Student: Which surface does this minibinder cover on the SAND domain of Arabidopsis thaliana ULTRAPETALA 1?

The target is: EELQEMSGVNVGGDYVEVMCGCTSHRYGDAVARLRVFPTGDLEITCECTPGCDEDKLTPAAFEKHSGRETARKWKNNVWVIIGGEKVPLSKTVLLKYYN

The starting binder is: QLREVLRLAARARELAAIMRDIERKYGPSNAHLFKVILENAERRLLEYMHNPRAIKELRREAKNIIKMSEEFIAKIRKEHQ

Predicted structure:
Amino acid sequence: EELQEMSGVNVGGDYVEVMCGCTSHRYGDAVARLRVFPTGDLEITCECTPGCDEDKLTPAAFEKHSGRETARKWKNNVWVIIGGEKVPLSKTVLLKYYN
Amino acid sequence: QLREVLRLAARARELAAIMRDIERKYGPSNAHLFKVILENAERRLLEYMHNPRAIKELRREAKNIIKMSEEFIAKIRKEHQ
């Protein structure tokens, strides 16, 4: 149910995908697609620029890619959009599926 | 074959119902994700069953998620007696 309220929901053959992002002081918002697998894995494909094709990033790698190189707190720094608001992954049901 | 597509769709629907029961009985788990994906698999198989280009890939994807779902169910049943 919470998944259906997230922006950019797309259901694939073995994943659910949602819009996500990470914000830094230096570069602002880096936008991406988060794939959640029923095995508990997470993958991110960055869409921060039209030419960006970094795919299959871990959330930590995406956090670093977005400009938060030393933060190492991706559960709090990577967000999804719920009800028009940025919500950190740590406050979503998505981490209940994570291994 | 249309019969194979209908068989896969029926199996996906059946497994989604099992996932719903697992979620209800044991609380939040990856069963919710399996349910969503299986419901999508059933829907896409039925929607595209007469499109030979699309249905080939959808059958392959459905077989994969069905196999994964069966493995997950077996794991859960072992864990909970």
């Amino acid at each position: 149910e919470e998944l259906q309220e997230m922006s950019g929901v797309n259901v694939g053959g073995d994943y659910v995908e949602v819009m996500c992002g990470c914000t830094s002081h230096r570069y602002g918002d880096a936008v991406a697609r988060l794939r959640v697998f029923p095995t508990g894995d997470l993958e991110i494909t960055c869409e921060c620029t039209p030419g960006c094709d970094e795919d299959k990033l871990t959330p930590a790698a995406f956090e670093k890619h977005s400009g938060r190189e030393t933060a190492r707190k991706w559960k709090n720094n990577v967000w999804v959009i719920i009800g028009g608001e940025k919500v950190p992954l740590s406050k979503t049901v998505l981490l209940k599926y994570y291994n | 074959q249309l019969r194979e597509v209908l068989r896969l769709a029926a199996r996906a629907r059946e497994l989604a119902a099992i996932m719903r029961d697992i979620e209800r009985k044991y609380g939040p788990s990856n069963a919710h994700l399996f349910k969503v994906i299986l419901e999508n698999a059933e829907r896409r198989l039925l929607e595209y069953m007469h499109n030979p280009r699309a249905i080939k890939e959808l059958r392959r994807e459905a077989k994969n998620i069905i196999k994964m779902s069966e493995e997950f169910i077996a794991k859960i049943r072992k864990e909970h007696q």

Tutor: It covers the target's loops around V11 to Y15 and P38, the strand residues V16 and V36, and a helix bearing Y97. The binder faces them with helix 2 and a little of helix 3. All structures and binding effects here are computed, and only experiments could confirm them.

Student: Take H32Y+I37L+A54I+N64E. H32 rests on the target's Y97, and I37 on its D14, Y15 and P38. N64 grazes target D14, while A54 has no steady contact.

Tutor: This mutant is far inferior by the score and cannot be placed reliably on the target. Disturbing the packing at binder position 32 or 37 may be responsible, but there are no dependable contacts to check.

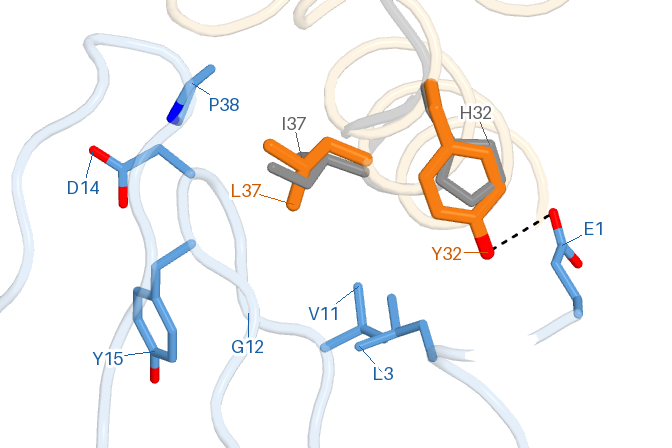
I37L and H32Y are shown near target E1, D14, Y15 and P38, with old side chains gray, new ones orange and target residues blue. Throughout, dashed lines are the polar contacts of just the one model drawn; some don't hold up in repeat predictions, and the text doesn't count them.

Student: What about H32A+V36Y+N40L+N64H? H32 and N64 sit as before. The binder's V36 and N40 both touch target V11, and N40 hydrogen-bonds to its backbone.

Tutor: It is predicted to bind more weakly. A32 and L40 keep their packing partners, Y36 spreads over target Q4, V11 and V16, and H64 hydrogen-bonds to target D14. Leucine cannot make N40's bond, though the binder's R44 takes it over, so the contacts leave the decline unexplained.

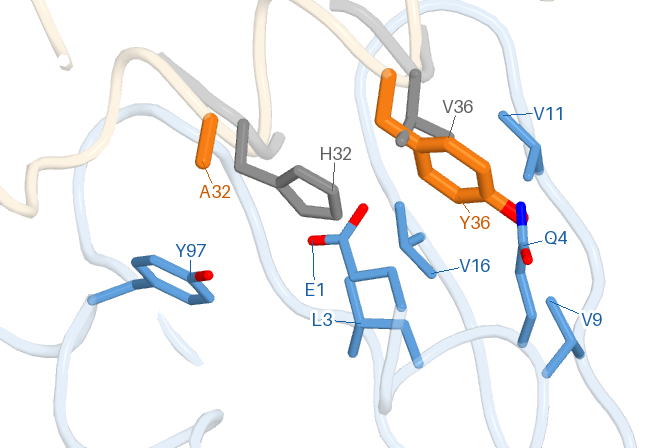
V36Y and H32A are shown with target Q4, V11, V16 and Y97.

Student: And L33I+V36I+I37L+N40Y, all on helix 2? L33 nestles among the target's V16, V36, P38 and Y97, I37 meets its D14, Y15 and P38, and the other two touch its V11.

Tutor: Binding is predicted to be much weaker, with no trustworthy arrangement of the complex. Leucine and isoleucine branch at different carbons, so shape may matter at binder positions 33 and 37, though no mutation is isolated.

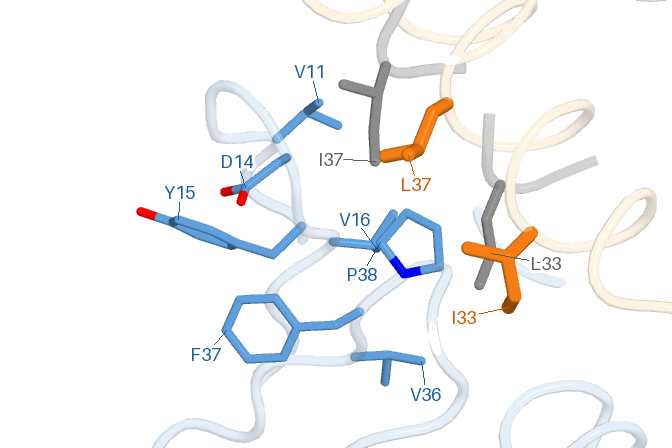
I37L and L33I are shown with target Y15, V16, V36 and P38.

Student: How does N30R fare? On helix 2, N30 touches the target's P38 and Y97 and hydrogen-bonds to the P38 backbone.

Tutor: It is predicted to bind more tightly and becomes the working design. R30 keeps those contacts, packs against target T39 and G40, and adds hydrogen bonds to the T39 backbone and to target N99. Arginine's length and multiple donors probably let it reach acceptors that asparagine cannot.

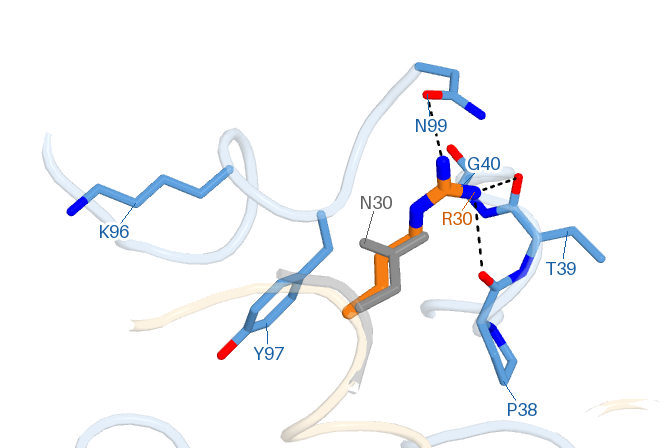
N30R is shown with target P38, T39, G40, Y97 and N99.

Student: Consider L6E+R30N+I37L+A74E. R30 has the contacts you describe, and I37 lies against target D14, Y15, V16 and P38. L6 and A74 have no steady target partner.

Tutor: That set is expected to hurt greatly. N30 still bonds to target P38 but gives up T39, G40 and N99, while L37 loses target V16. Removing the arginine likely explains part of the drop, and the other mutations may add to it.

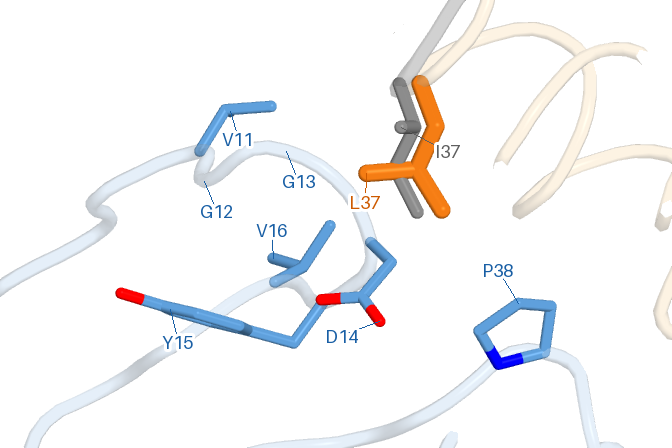
I37L is shown with target D14, Y15, V16 and P38.

Student: What of H32Y+I37L+N40H+N64R? In the working design, H32 and N40 bond to the backbone of target E1 and V11 respectively. I37 packs as just described, and N64 brushes target D14.

Tutor: By the score, it is far inferior. Y32 adds contacts with target L3, V93 and Y97, H40 keeps its bond, and R64 forms a salt bridge with target D14. However, L37 loses target V16, and R30 loses its packing against target T39 and G40 and its bond to N99. Those losses may outweigh the gains.

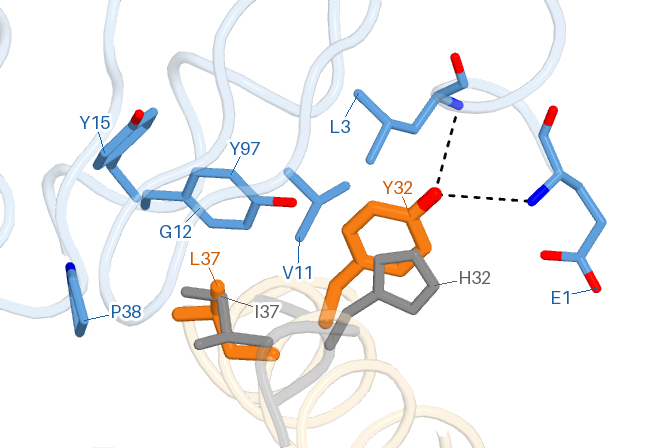
I37L and H32Y are shown with target E1, L3, Y15, P38 and Y97.

Student: And S29H alone? S29, on helix 2, only skims the target's Y97.

Tutor: Predicted binding is about the same, so serine stays. Histidine also just skims that ring, which may be why it adds nothing. R30's bond to target N99 and L33's contact with target V16 disappear at no evident cost.

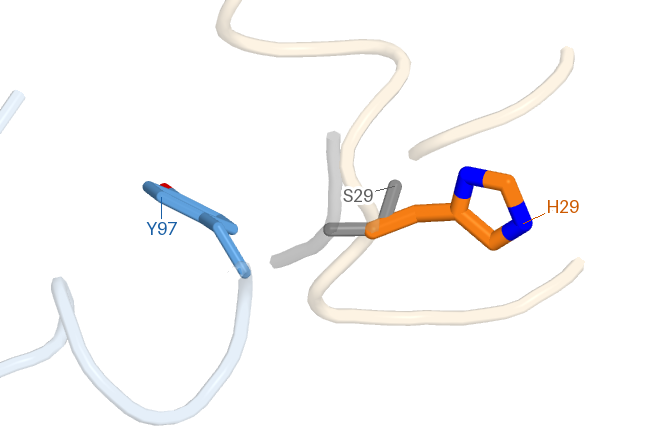
S29H is shown beside target Y97.

Student: What happens with R20K+R30Q+R43K+R59I? Of these arginines, only R30 steadily engages the target, around its P38, T39 and Y97.

Tutor: Weaker binding is predicted. Q30 bonds to the target's P38 backbone and touches its Y97, but misses T39 and G40, and N40 loses its bond to target V11. Glutamine, like asparagine, is probably too short here, although the other mutations also remove some positive charge.

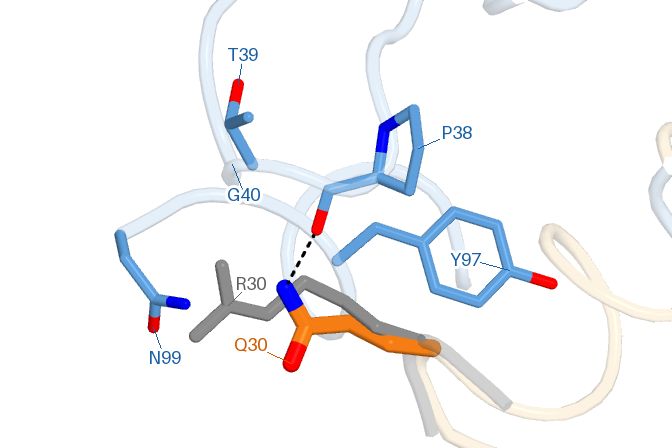
R30Q is shown with target P38, T39, G40 and Y97.

Student: How about K78R, where the helix 3 lysine has no lasting contact with the target?

Tutor: The score is essentially level, and the working design is unchanged. Arginine finds no partner either, and it preserves the charge, which fits a neutral result.

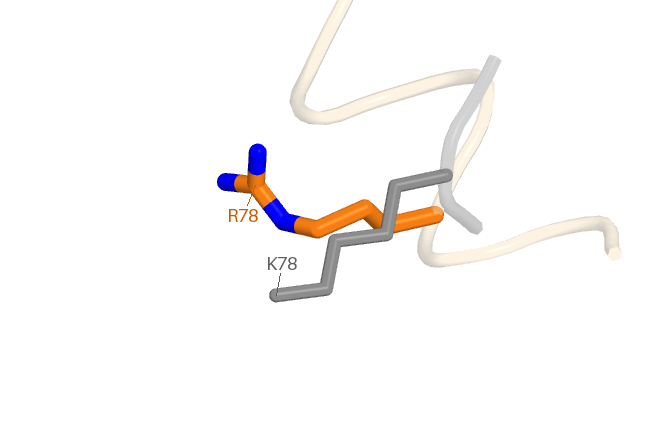
K78R is shown with no target residue near enough to draw.

Student: And R24E? R24 is on helix 1, also without a steady target contact.

Tutor: It is expected neither to help nor to hurt, so R24 stays. Glutamate likewise sits off the interface, presumably too far away for the charge reversal to matter.

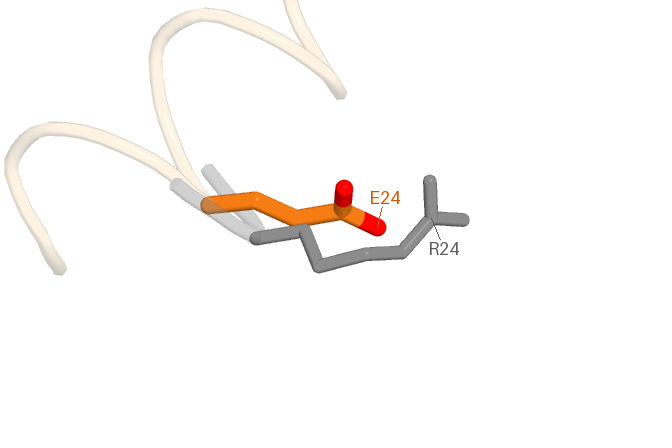
R24E is shown with no target residue in drawing range.

Student: Take S29V+L33H+I37Y+N40M. S29 skims target Y97, L33 and I37 share the patch around target V16 and P38, and N40 bonds to target V11.

Tutor: This mutant is predicted to bind far more weakly, and its position on the target is uncertain. A polar histidine and a bulky tyrosine plausibly fit badly on a patch that suits aliphatic side chains.

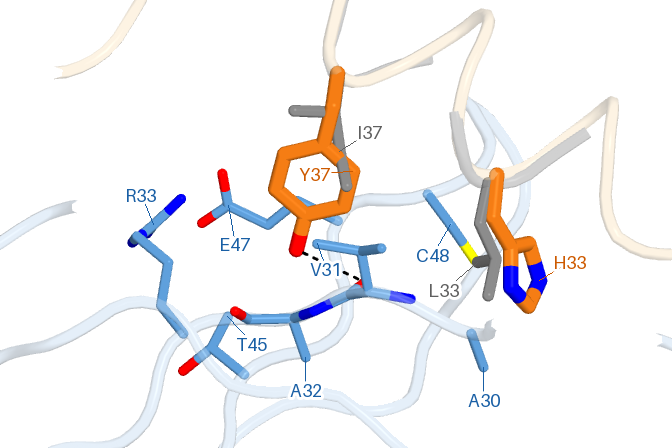
I37Y and L33H are shown near target V31, R33 and E47, with the old binder laid onto the new pose.

Student: What about A41R+R44K+E61Q+K78R? Only E61, on helix 3, has a steady contact, with the target's G13.

Tutor: It is slightly superior by the score, and all four mutations enter the working design. From helix 2, R41 bonds to the target's V11 backbone and joins Q61 against its G13, while K44 and R78 stay unengaged. Meanwhile, N40's bond and binder V36's packing with target V11 fade. That trade may explain why the gain is small, but no mutation can take sole credit.

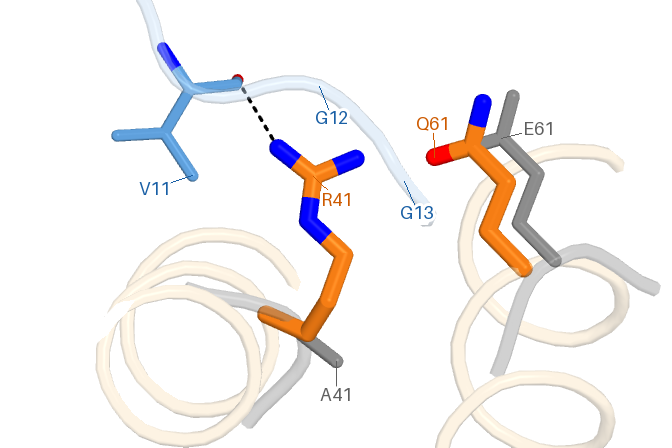
A41R and E61Q are shown with target V11, G12 and G13.

Student: And P28I+S29H+V36I+N40S? The loop residue P28 grazes target K96, and S29 grazes target Y97. Binder V36 now only brushes target L3, Q4, V11 and V16, while N40 rests on V11.

Tutor: Together they are expected to help, and all are carried forward. H29 lies against target K96 and Y97, I36 and S40 touch target V11, and L33 adds target F37. I28 has no steady contact. Snugger packing along helix 2 is a likely reason, but context seems to matter: S29H alone is neutral, and V36I also appears in a far inferior mutant.

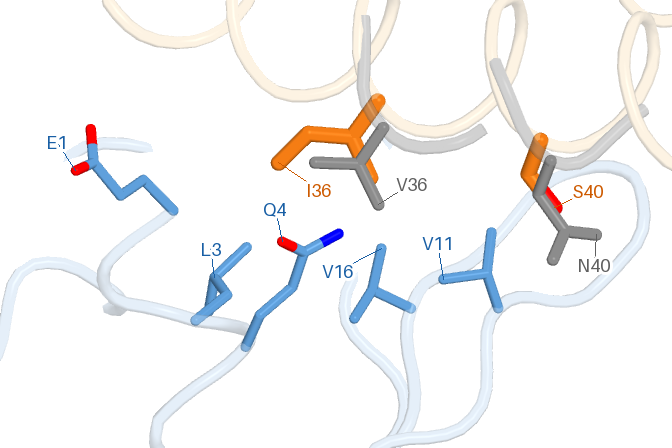
V36I and N40S are shown with target L3, Q4, V11 and V16.

Student: Consider R30L+I36F+I37H+Q61S. R30 bonds to the backbone of target P38 and T39. I36 touches target V11, I37 target D14, Y15 and P38, and Q61 target G13.

Tutor: Much weaker binding is predicted, and no convincing placement emerges. Leucine's side chain cannot donate arginine's hydrogen bonds, and rings may fit poorly where the isoleucines sit, but these effects cannot be separated.

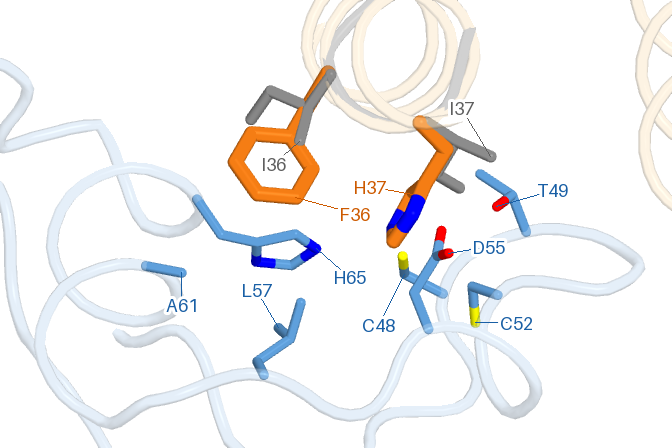
I37H and I36F are shown near target C48, T49 and L57, with the old binder laid onto the new pose.

Student: How does H29M+F34W+I37R+R41Y fare? H29 meets target K96 and Y97, F34 and I37 both touch target P38, and R41 bonds to target V11.

Tutor: It is expected to hurt badly, and the binding geometry is unreliable. One plausible cause is placing a charge at the nonpolar position 37 while enlarging its neighbour at 34.

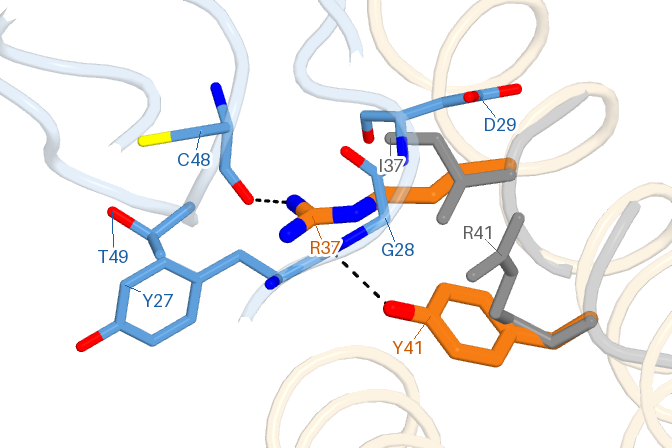
I37R and R41Y are shown near target Y27, D29 and C48, with the old binder laid onto the new pose.

Student: And H29Y+F34I+I36W+R41Q? H29, F34 and R41 have those same partners, and I36 rests on target V11.

Tutor: The mutant is far inferior by the score. Y29 reaches target E1, L3, V93 and Y97, W36 covers target L3, Q4, V9, V11 and V16, and I34 keeps target P38. Yet Q41 merely grazes target G12 and G13, and R30 loses its bond to target P38. The large rings may shift helix 2, gaining surface at the expense of better-placed interactions.

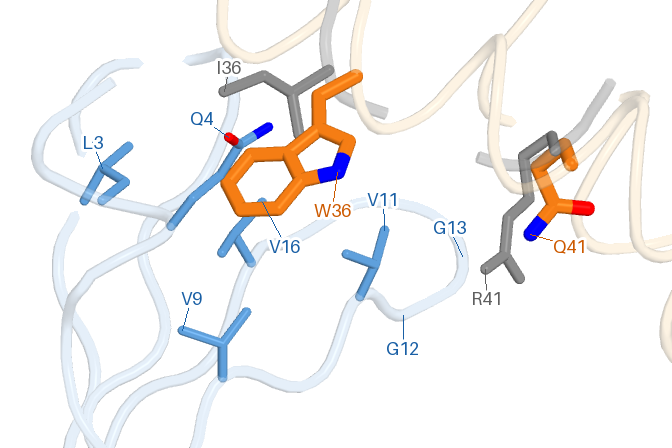
I36W and R41Q are shown with target L3, Q4, V11, G13 and V16.

Student: Which design ranks highest overall?

Tutor: The one carrying P28I+S29H+N30R+V36I+N40S+A41R+R44K+E61Q+K78R. It is far superior to the start by the score, and its interface is predicted with confidence.

Its sequence is: QLREVLRLAARARELAAIMRDIERKYGIHRAHLFKIILESRERKLLEYMHNPRAIKELRRQAKNIIKMSEEFIAKIRREHQ

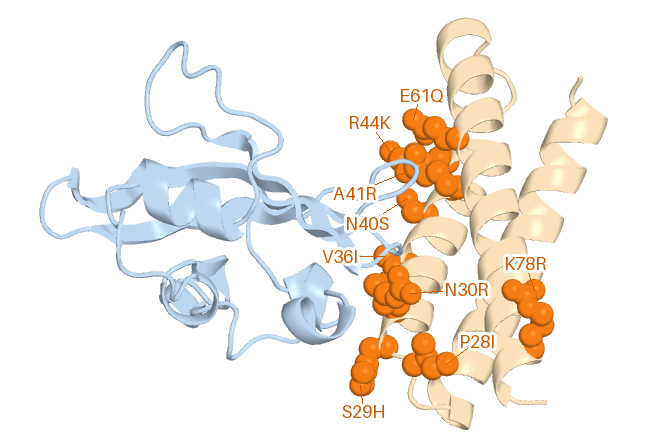
The whole final complex is shown with the target pale blue, the binder pale orange and side chains that differ from the start as orange spheres.

Student: So what does this target want from a binder?

Tutor: The predictions favor a nonpolar centre on helix 2, with L33, F34 and I37 around the target's P38 and a modest aliphatic residue such as I36 on its V11. On either side, they favor long donors that reach exposed loop backbone: R30 for target P38 and T39, the best-supported choice, and more tentatively R41 for target V11. At the edges, H29 and H32 cover target Y97, a small S40 suffices beside target V11, and Q61 and I65 meet target G13 and D14.

They argue against shortening R30, putting aromatic bulk at binder position 36, or replacing L33 or I37. Every mutant lacking I37 is far inferior by the score, even with leucine there, though always alongside other mutations. Single changes away from the interface make little predicted difference, and extra contacts are not expected to help when they come with a looser hold on the target's loops.